# Interface mutations in a nanobody against a BppU N-terminal domain-containing protein

The target is a BppU N-terminal domain-containing protein from a marine sediment metagenome, possibly represented here by a single domain: MANSMQMTVNDTAPSAQATLKAGKPKAAVDIQSATIKFHMTDAAEKLKVNAVANNDQVGDGSDGTKGDVSYDWDPADTDTEGKYKAHWEVTYSDGTIQTFPTPGNNTIIFHGELA

The starting binder is a nanobody (VHH) of 114 residues: QVQLQESGGGLVQAGGSLRLSCAASGSTSSIRNMGWYRQAPGKQREFVAISRARGTKYAGSVKGRFTISRDNAKNTVYLQMNSLEPEDTAVYYCNVLTRDDKYWGQGTQVTVSA

Predicted complex (target, then binder):
């Protein structure tokens, strides 16, 4: 099943993180020099986040960073409790675009603050 | 739009030091990350260092020799390059990520002679 991340509403740590994988068998994708975007929608499928994200791959990724991405939250991104769906969008240097995960989505839950 | 101005490149002998600067102007309130990439002749552009909210990250080949720092009041990122080696010879590009887009400088040449 798709991975789930949970945070307290209004927290901005930890960052969202993933290693992008594709193929059969699944393997890390070489995203050298690619532009990464992070998309997150609420339960009504309304965009909450549509932002540039970090490409954490160093060089060709032979140091173990192949396919690594992250998104550092702005406060407005995490300000409303609820269940959200998220995807990474990779734009390669040749202009081709790929969405991760495919099929499916990541799930992110912001829980209300206690006390 | 964000405009980037790099400076500080030049010729230096091996073992020497240089400090690169990149000043961002324009719509700078949304800047998230500032960093450096480099491209040597005949090679792909490679990551060097980045400064972001979670901290800094370095390519393994420069770790311990290069230090990235940032003056948010001036929207300027710096790369202090120490113990330079001929293999560090490249065009160094400033890279800025905003919430909406990615920006590149025009590049500044660093040449390290033996």
């Amino acid at each position: 099943m798709a991975n789930s991340m949970q945070m307290t509403v209004n927290d901005t740590a930890p960052s969202a993180q993933a290693t992008l994988k594709a193929g059969k068998p699944k393997a890390a994708v070489d995203i050298q020099s690619a532009t990464i975007k992070f998309h997150m929608t609420d339960a009504a499928e309304k965009l909450k986040v549509n932002a540039v994200a970090n490409n954490d791959q160093v060089g060709d990724g032979s140091d173990g960073t192949k396919g690594d991405v992250s998104y550092d939250w702005d406060p407005a991104d995490t300000d409303t409790e609820g269940k959200y769906k998220a995807h990474w969008e990779v734009t390669y240097s040749d202009g081709t675009i790929q969405t991760f995960p495919t099929p499916g989505n990541n799930t992110i839950i912001f829980h209300g603050e206690l006390a | 739009q964000v405009q980037l101005q790099e400076s500080g490149g030049g010729l230096v002998q091996a073992g020497g030091s240089l400090r690169l600067s990149c000043a961002a102007s324009g719509s700078t309130s949304s800047i998230r990350n500032m960093g450096w990439y480099r491209q040597a002749p005949g090679k792909q552009r490679e990551f060097v260092a980045i400064s972001r909210a979670r901290g800094t990250k370095y390519a393994g080949s420069v770790k311990g020799r290069f230090t990235i720092s940032r003056d948010n009041a001036k929207n300027t990122v710096y790369l202090q390059m120490n113990s330079l080696e001929p293999e560090d010879t490249a065009v160094y590009y400033c890279n800025v990520l905003t919430r909406d887009d990615k920006y590149w400088g025009q590049g500044t040449q660093v040449t390290v002679s033996a």

The site combines strand residues, including target A51, V52 and Y71, with polar loops. It is acidic: target D56, D72 and D74 lie in loops, and D77 in a helix. The starting nanobody meets it with all three complementarity-determining regions (CDRs) and part of its framework. Residues are numbered sequentially along each chain, without an antibody numbering scheme.

All structures and binding effects are computational predictions, not experimental measurements. Each design is compared with its parent, the best design up to that point.

## CDR1 and CDR3 along the target's strands and loops

R99L, in CDR3, gives a far poorer predicted binder than the starting design. In the parent, R99 forms salt bridges with target D74 and D77, hydrogen-bonds to Y71 and rests against A51, while its backbone pairs with that of target V52. Leucine offers nonpolar surface but neither charge nor side-chain hydrogen bonds, which may explain why the variant cannot be placed reliably on the target.

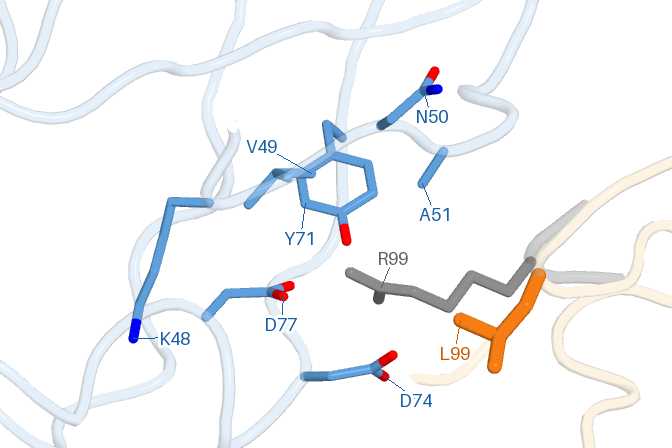
R99L overlaid on the parent's pose near target A51, Y71, D74 and D77, with the old side chain in gray, the new one in orange and target residues in blue. Each close-up shows one of several predicted models, with close polar atoms joined by dashes; the text follows the consensus of the predictions, so the two can differ.

With R32F, in CDR1, the nanobody is a much poorer predicted binder. R32 lies against target Y71, donates a hydrogen bond to the D72 backbone and pairs its charge with D74. A phenyl ring could in principle pack against the tyrosine, but it cannot replace either polar interaction, and no dependable binding mode emerges.

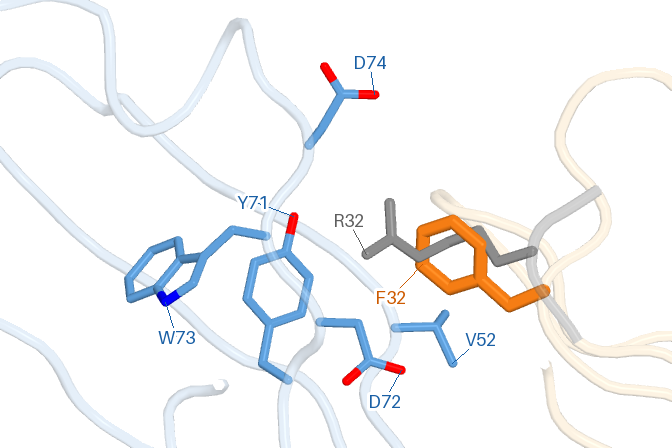
R32F beside target Y71, D72, W73 and D74.

The CDR3 mutation K102I yields a better predicted binder and is carried forward. The lysine only grazes target S33, A34 and T35, whereas isoleucine packs against target T35 and V52. The methyl groups of these strand residues offer a small nonpolar surface, which probably suits a compact, branched hydrocarbon better than a flexible, charged side chain.

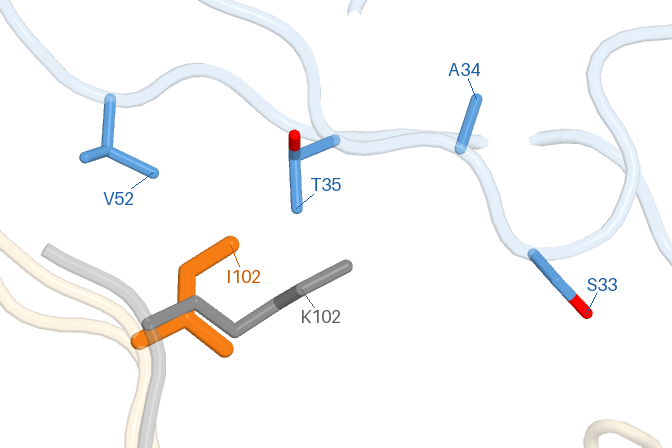
K102I with target S33, A34, T35 and V52.

N33L, in CDR1, makes a far poorer predicted binder than the new parent. N33 hydrogen-bonds to target N54, a loop residue. Leucine is similar in size but lacks the amide, and the variant has no well-defined position on the target. A likely cost is that a polar group on the target is left without its partner.

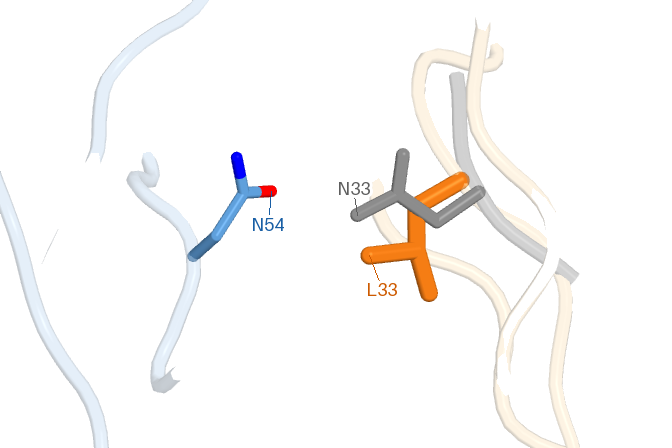
N33L opposite target N54.

Combining R32F in CDR1 with R99Y in CDR3 produces a much poorer predicted binder. Both parent arginines form salt bridges with target D74, and R99 also reaches target D77. Tyrosine can hydrogen-bond, but neither aromatic residue is positively charged, and the modelled complex is unreliable. Since R32F is already damaging alone, the separate effect of R99Y is unknown.

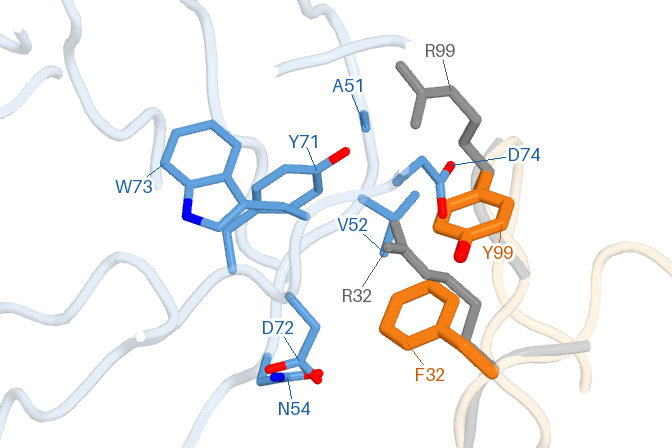
R32F and R99Y overlaid on the parent's pose near target A51, V52, Y71, D72 and D74.

## CDR2 at target D56 and CDR3 at target V52

The design carrying R52L in CDR2 with L97G and D101Y in CDR3 is a far poorer predicted binder. In the parent, R52 makes a salt bridge with target D56, L97 sits against target V52, and D101 only brushes that valine. The variant finds no convincing orientation. Loss of the charge pair is a plausible cause, and glycine may also loosen CDR3, but the mutations cannot be separated.

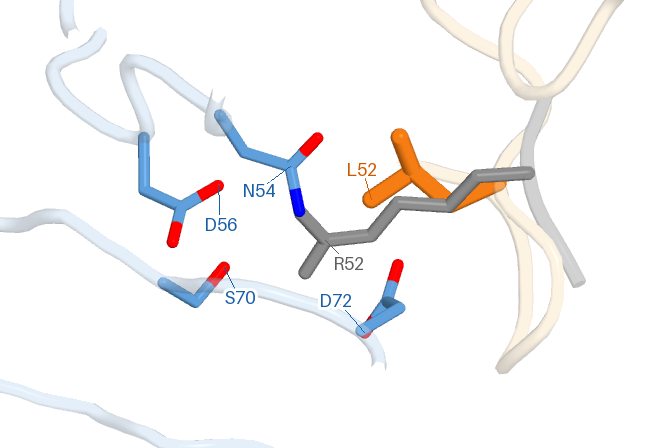
R52L overlaid on the parent's pose near target N54, D56, S70 and D72.

A much poorer predicted binder also results from R52G in CDR2 with T98Q in CDR3. Glycine removes the side chain that pairs with target D56, while T98 has only marginal contact with target V52 to lose. This points toward position 52, although without a trustworthy model of the complex an effect of glutamine on CDR3 remains possible.

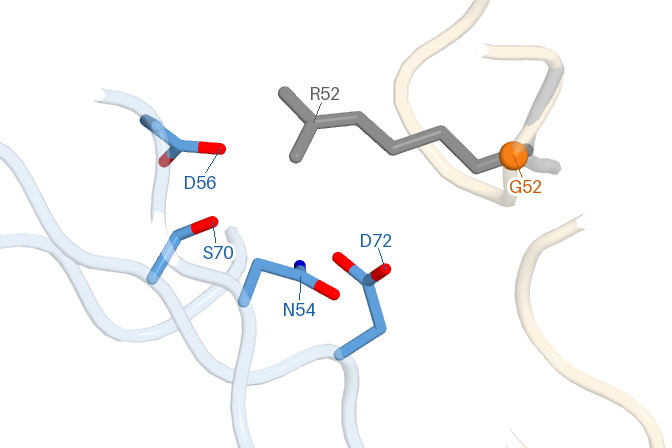
R52G overlaid on the parent's pose beside target N54, D56, S70 and D72.

L97I and I102R, both in CDR3, together make a far poorer predicted binder. The parent's L97 and I102 both pack against target V52, and I102 also covers target T35. Arginine returns a long, charged side chain to the position where isoleucine improved on lysine, and L97I moves a branch point next to the backbone. Either could disturb the packing, and the variant's placement is uncertain.

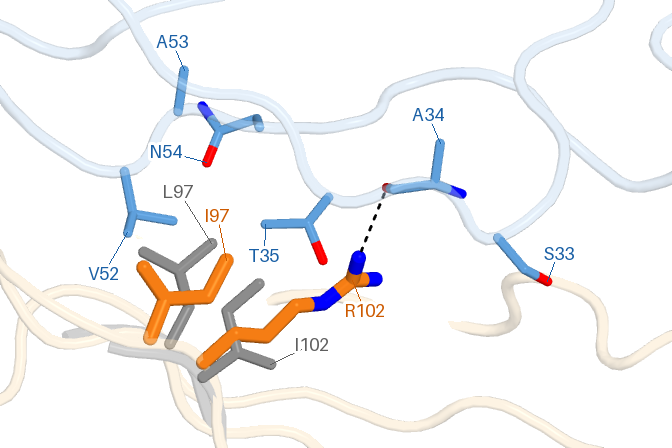
L97I and I102R near target S33, T35, V52 and N54.

With K57G in CDR2 and L97V and D100H in CDR3, the design is a much poorer predicted binder. In the parent, K57 hydrogen-bonds to the backbone of target D56 and leans on V58. Binder L97 packs against target V52, which D100 scarcely reaches. No reliable complex is obtained. Removing the lysine side chain may release the target's D56 loop, though the CDR3 mutations could contribute.

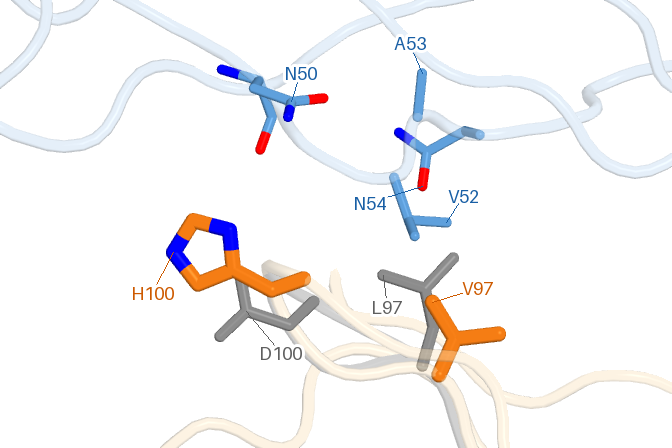
L97V and D100H near target N50, V52, A53 and N54.

R54T and K57R in CDR2, together with D100Y in CDR3, give a better predicted binder, which becomes the parent. R57 keeps the hydrogen bond to the backbone of target D56 and trades packing on V58 for packing and a salt bridge with D56 itself. T54 only skims target S15 and D72, against which R54 had packed, and position 100 stays at the fringe of target V52. Arginine's broad guanidinium group, able to engage both backbone and carboxylate, is the likeliest source of the gain, but K57R is not tested alone.

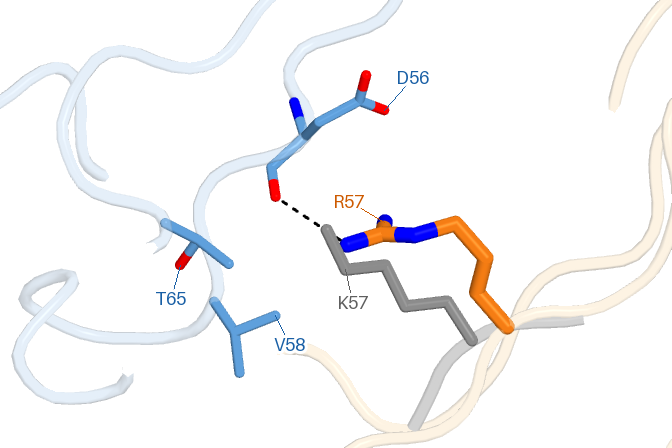
K57R with target D56, V58 and T65.

## The acidic surface from target D56 to D77

R32Y in CDR1, combined with R99H and Y100L in CDR3, leaves a far poorer predicted binder. The parent's Y100 hardly meets target V52, whereas R32 and R99 supply the salt bridges to the target's D74 and D77 patch. Tyrosine is uncharged, and histidine is shorter than arginine and mostly neutral at physiological pH. Lost charge complementarity probably explains why no clear binding mode is found.

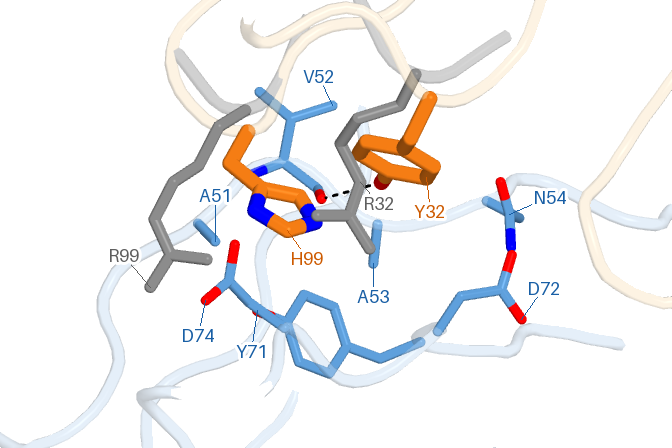
R32Y and R99H near target A51, V52, Y71, D72 and D74.

On its own, the CDR2 mutation R52N makes a much poorer predicted binder. R52 lies against target N54 and forms a salt bridge with D56. Asparagine gives up both contacts and instead packs against and hydrogen-bonds to target D72. The new contacts apparently do not compensate, suggesting that this position needs arginine's reach and charge more than polarity alone.

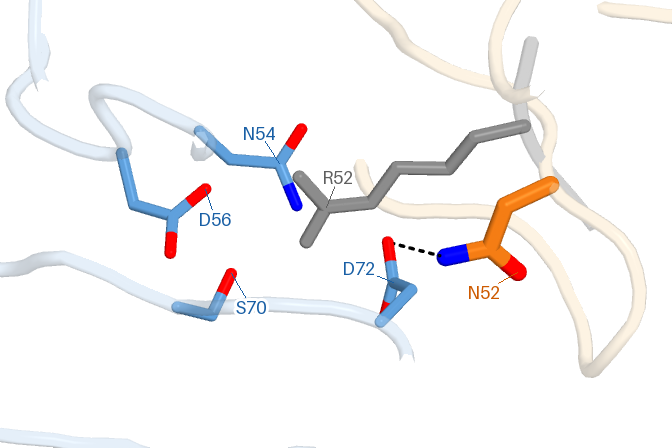
R52N among target N54, D56, S70 and D72.

The R32T design, altered in CDR1, is a far poorer predicted binder. The short threonine makes no persistent contact, so the hydrogen bond to the backbone of target D72 and the salt bridge with D74 disappear. Binder R52 gains a hydrogen bond to target S70 and a salt bridge with target D72, without rescuing the design. Taken with R32F, this suggests that neither bulk nor a small polar group substitutes for arginine.

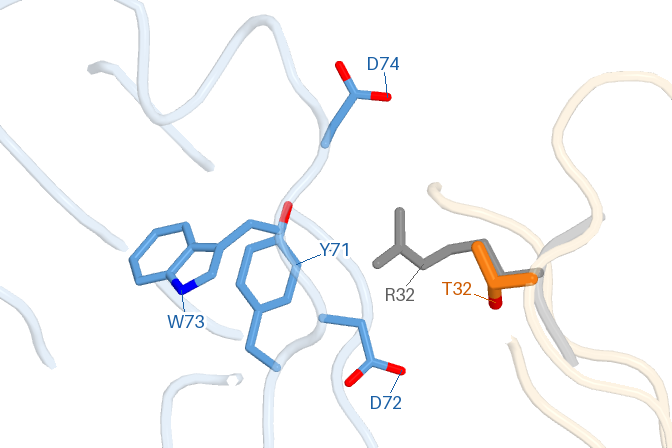
R32T beside target Y71, D72, W73 and D74.

T98I and R99K, neighbours in CDR3, yield a much poorer predicted binder. Lysine preserves much of the arginine's role: packing on target A51, backbone pairing with V52, and salt bridges with D74 and D77. However, the hydrogen bond to target Y71 is lost, and binder I102 no longer packs against target T35. Position 98 remains in glancing contact with target V52. Charge alone may be insufficient at position 99, or T98I may shift the loop.

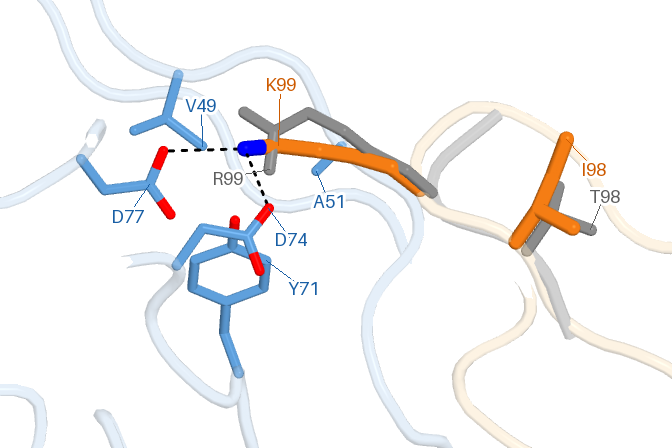
T98I and R99K near target V49, A51, Y71, D74 and D77.

## The target's V52 strand and D56 loop

The CDR3 pair L97A and Y100E gives a better predicted binder, and both mutations are retained. Alanine makes only slight contact with target V52, against which leucine had packed, and glutamate is as peripheral to that valine as tyrosine was. The contacts do not explain the improvement. A more favorable loop shape or better solvation is conceivable, but neither mutation can be credited individually.

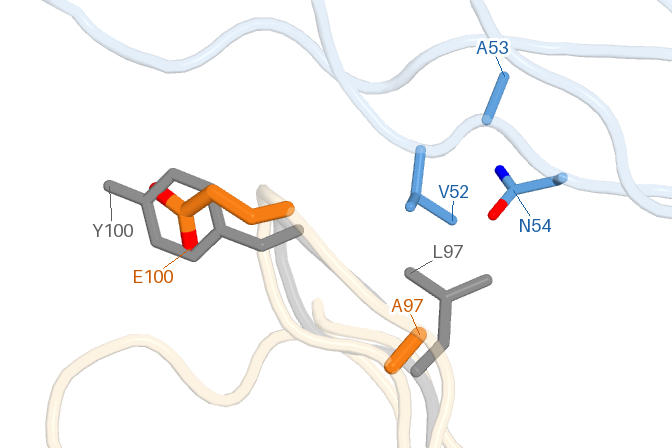
L97A and Y100E beside target V52, A53 and N54.

Introducing R52E and R57H into CDR2 makes a far poorer predicted binder. In the parent, both arginines form salt bridges with target D56. Glutamate would bring a like charge toward that aspartate, and histidine offers less reach and little positive charge. The variant cannot be positioned with confidence, consistent with a loss of attraction at this loop.

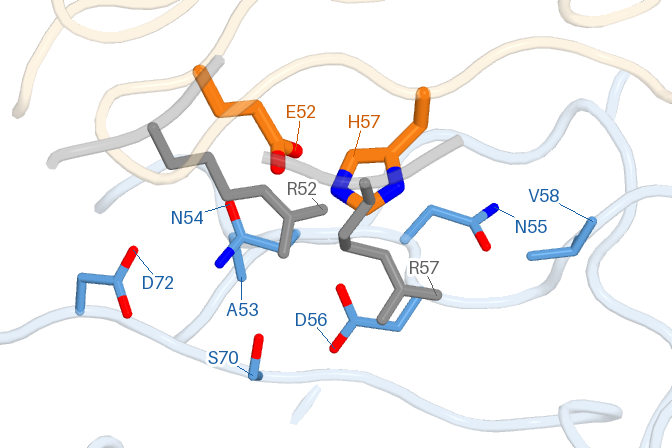
R52E and R57H near target N54, D56, V58, S70 and D72.

R57N alone, in CDR2, results in a much poorer predicted binder. R57 engages target D56 through packing, a salt bridge and a hydrogen bond to its backbone, whereas asparagine maintains no stable target contact. The neutral amide is probably too short to span the gap.

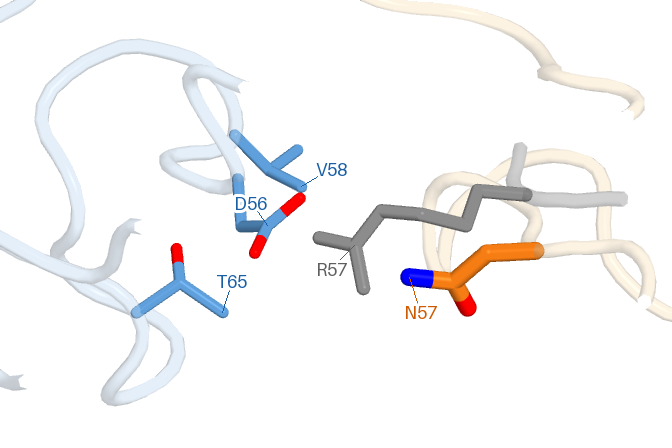
R57N with target D56, V58 and T65.

## The complete interface

The best design overall carries R54T, K57R, L97A, D100E and K102I, and is a far better predicted binder than the starting nanobody.

Its sequence is: QVQLQESGGGLVQAGGSLRLSCAASGSTSSIRNMGWYRQAPGKQREFVAISRATGTRYAGSVKGRFTISRDNAKNTVYLQMNSLEPEDTAVYYCNVATREDIYWGQGTQVTVSA

Its interface is modelled with confidence. Alongside the contacts made by binder R32, N33, R52, R57, R99 and I102, T54 now packs against target D72. In the framework, F47 rests on target V58 and the backbone of R45 hydrogen-bonds to target S33.

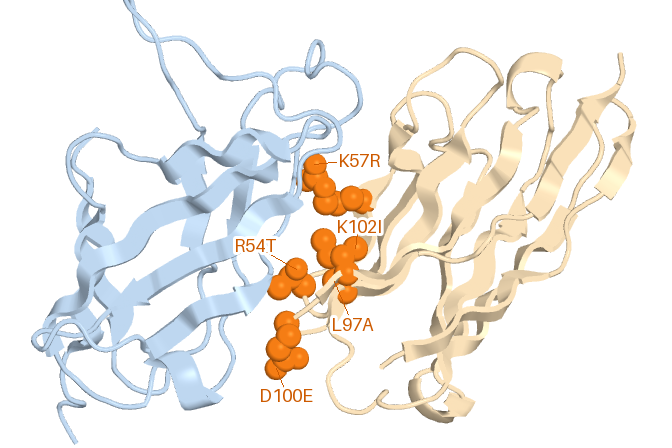
The final complex, with the target in pale blue, the binder in pale orange and side chains that differ from the start as orange spheres.

Against this target, the predictions favor long, positively charged hydrogen-bond donors facing two acidic patches. Binder R52 and R57 converge on target D56, while R32 and R99 share target D74, with R99 also reaching target Y71 and D77. At each of these four positions, a single uncharged replacement greatly weakens predicted binding. The predictions also favor a small amide at binder position 33, opposite target N54, and a branched hydrophobic residue at 102, over target T35 and V52. Threonine at binder position 54, alanine at 97 and glutamate at 100 are accommodated, although their individual value is unresolved.

The changes to avoid, on these predictions, are aromatic, aliphatic, short polar or acidic replacements for the four arginines, a hydrophobic residue at 33, and a long, positively charged side chain at 102. Even lysine should not be assumed to stand in for arginine where the guanidinium group supplies a hydrogen bond as well as a salt bridge.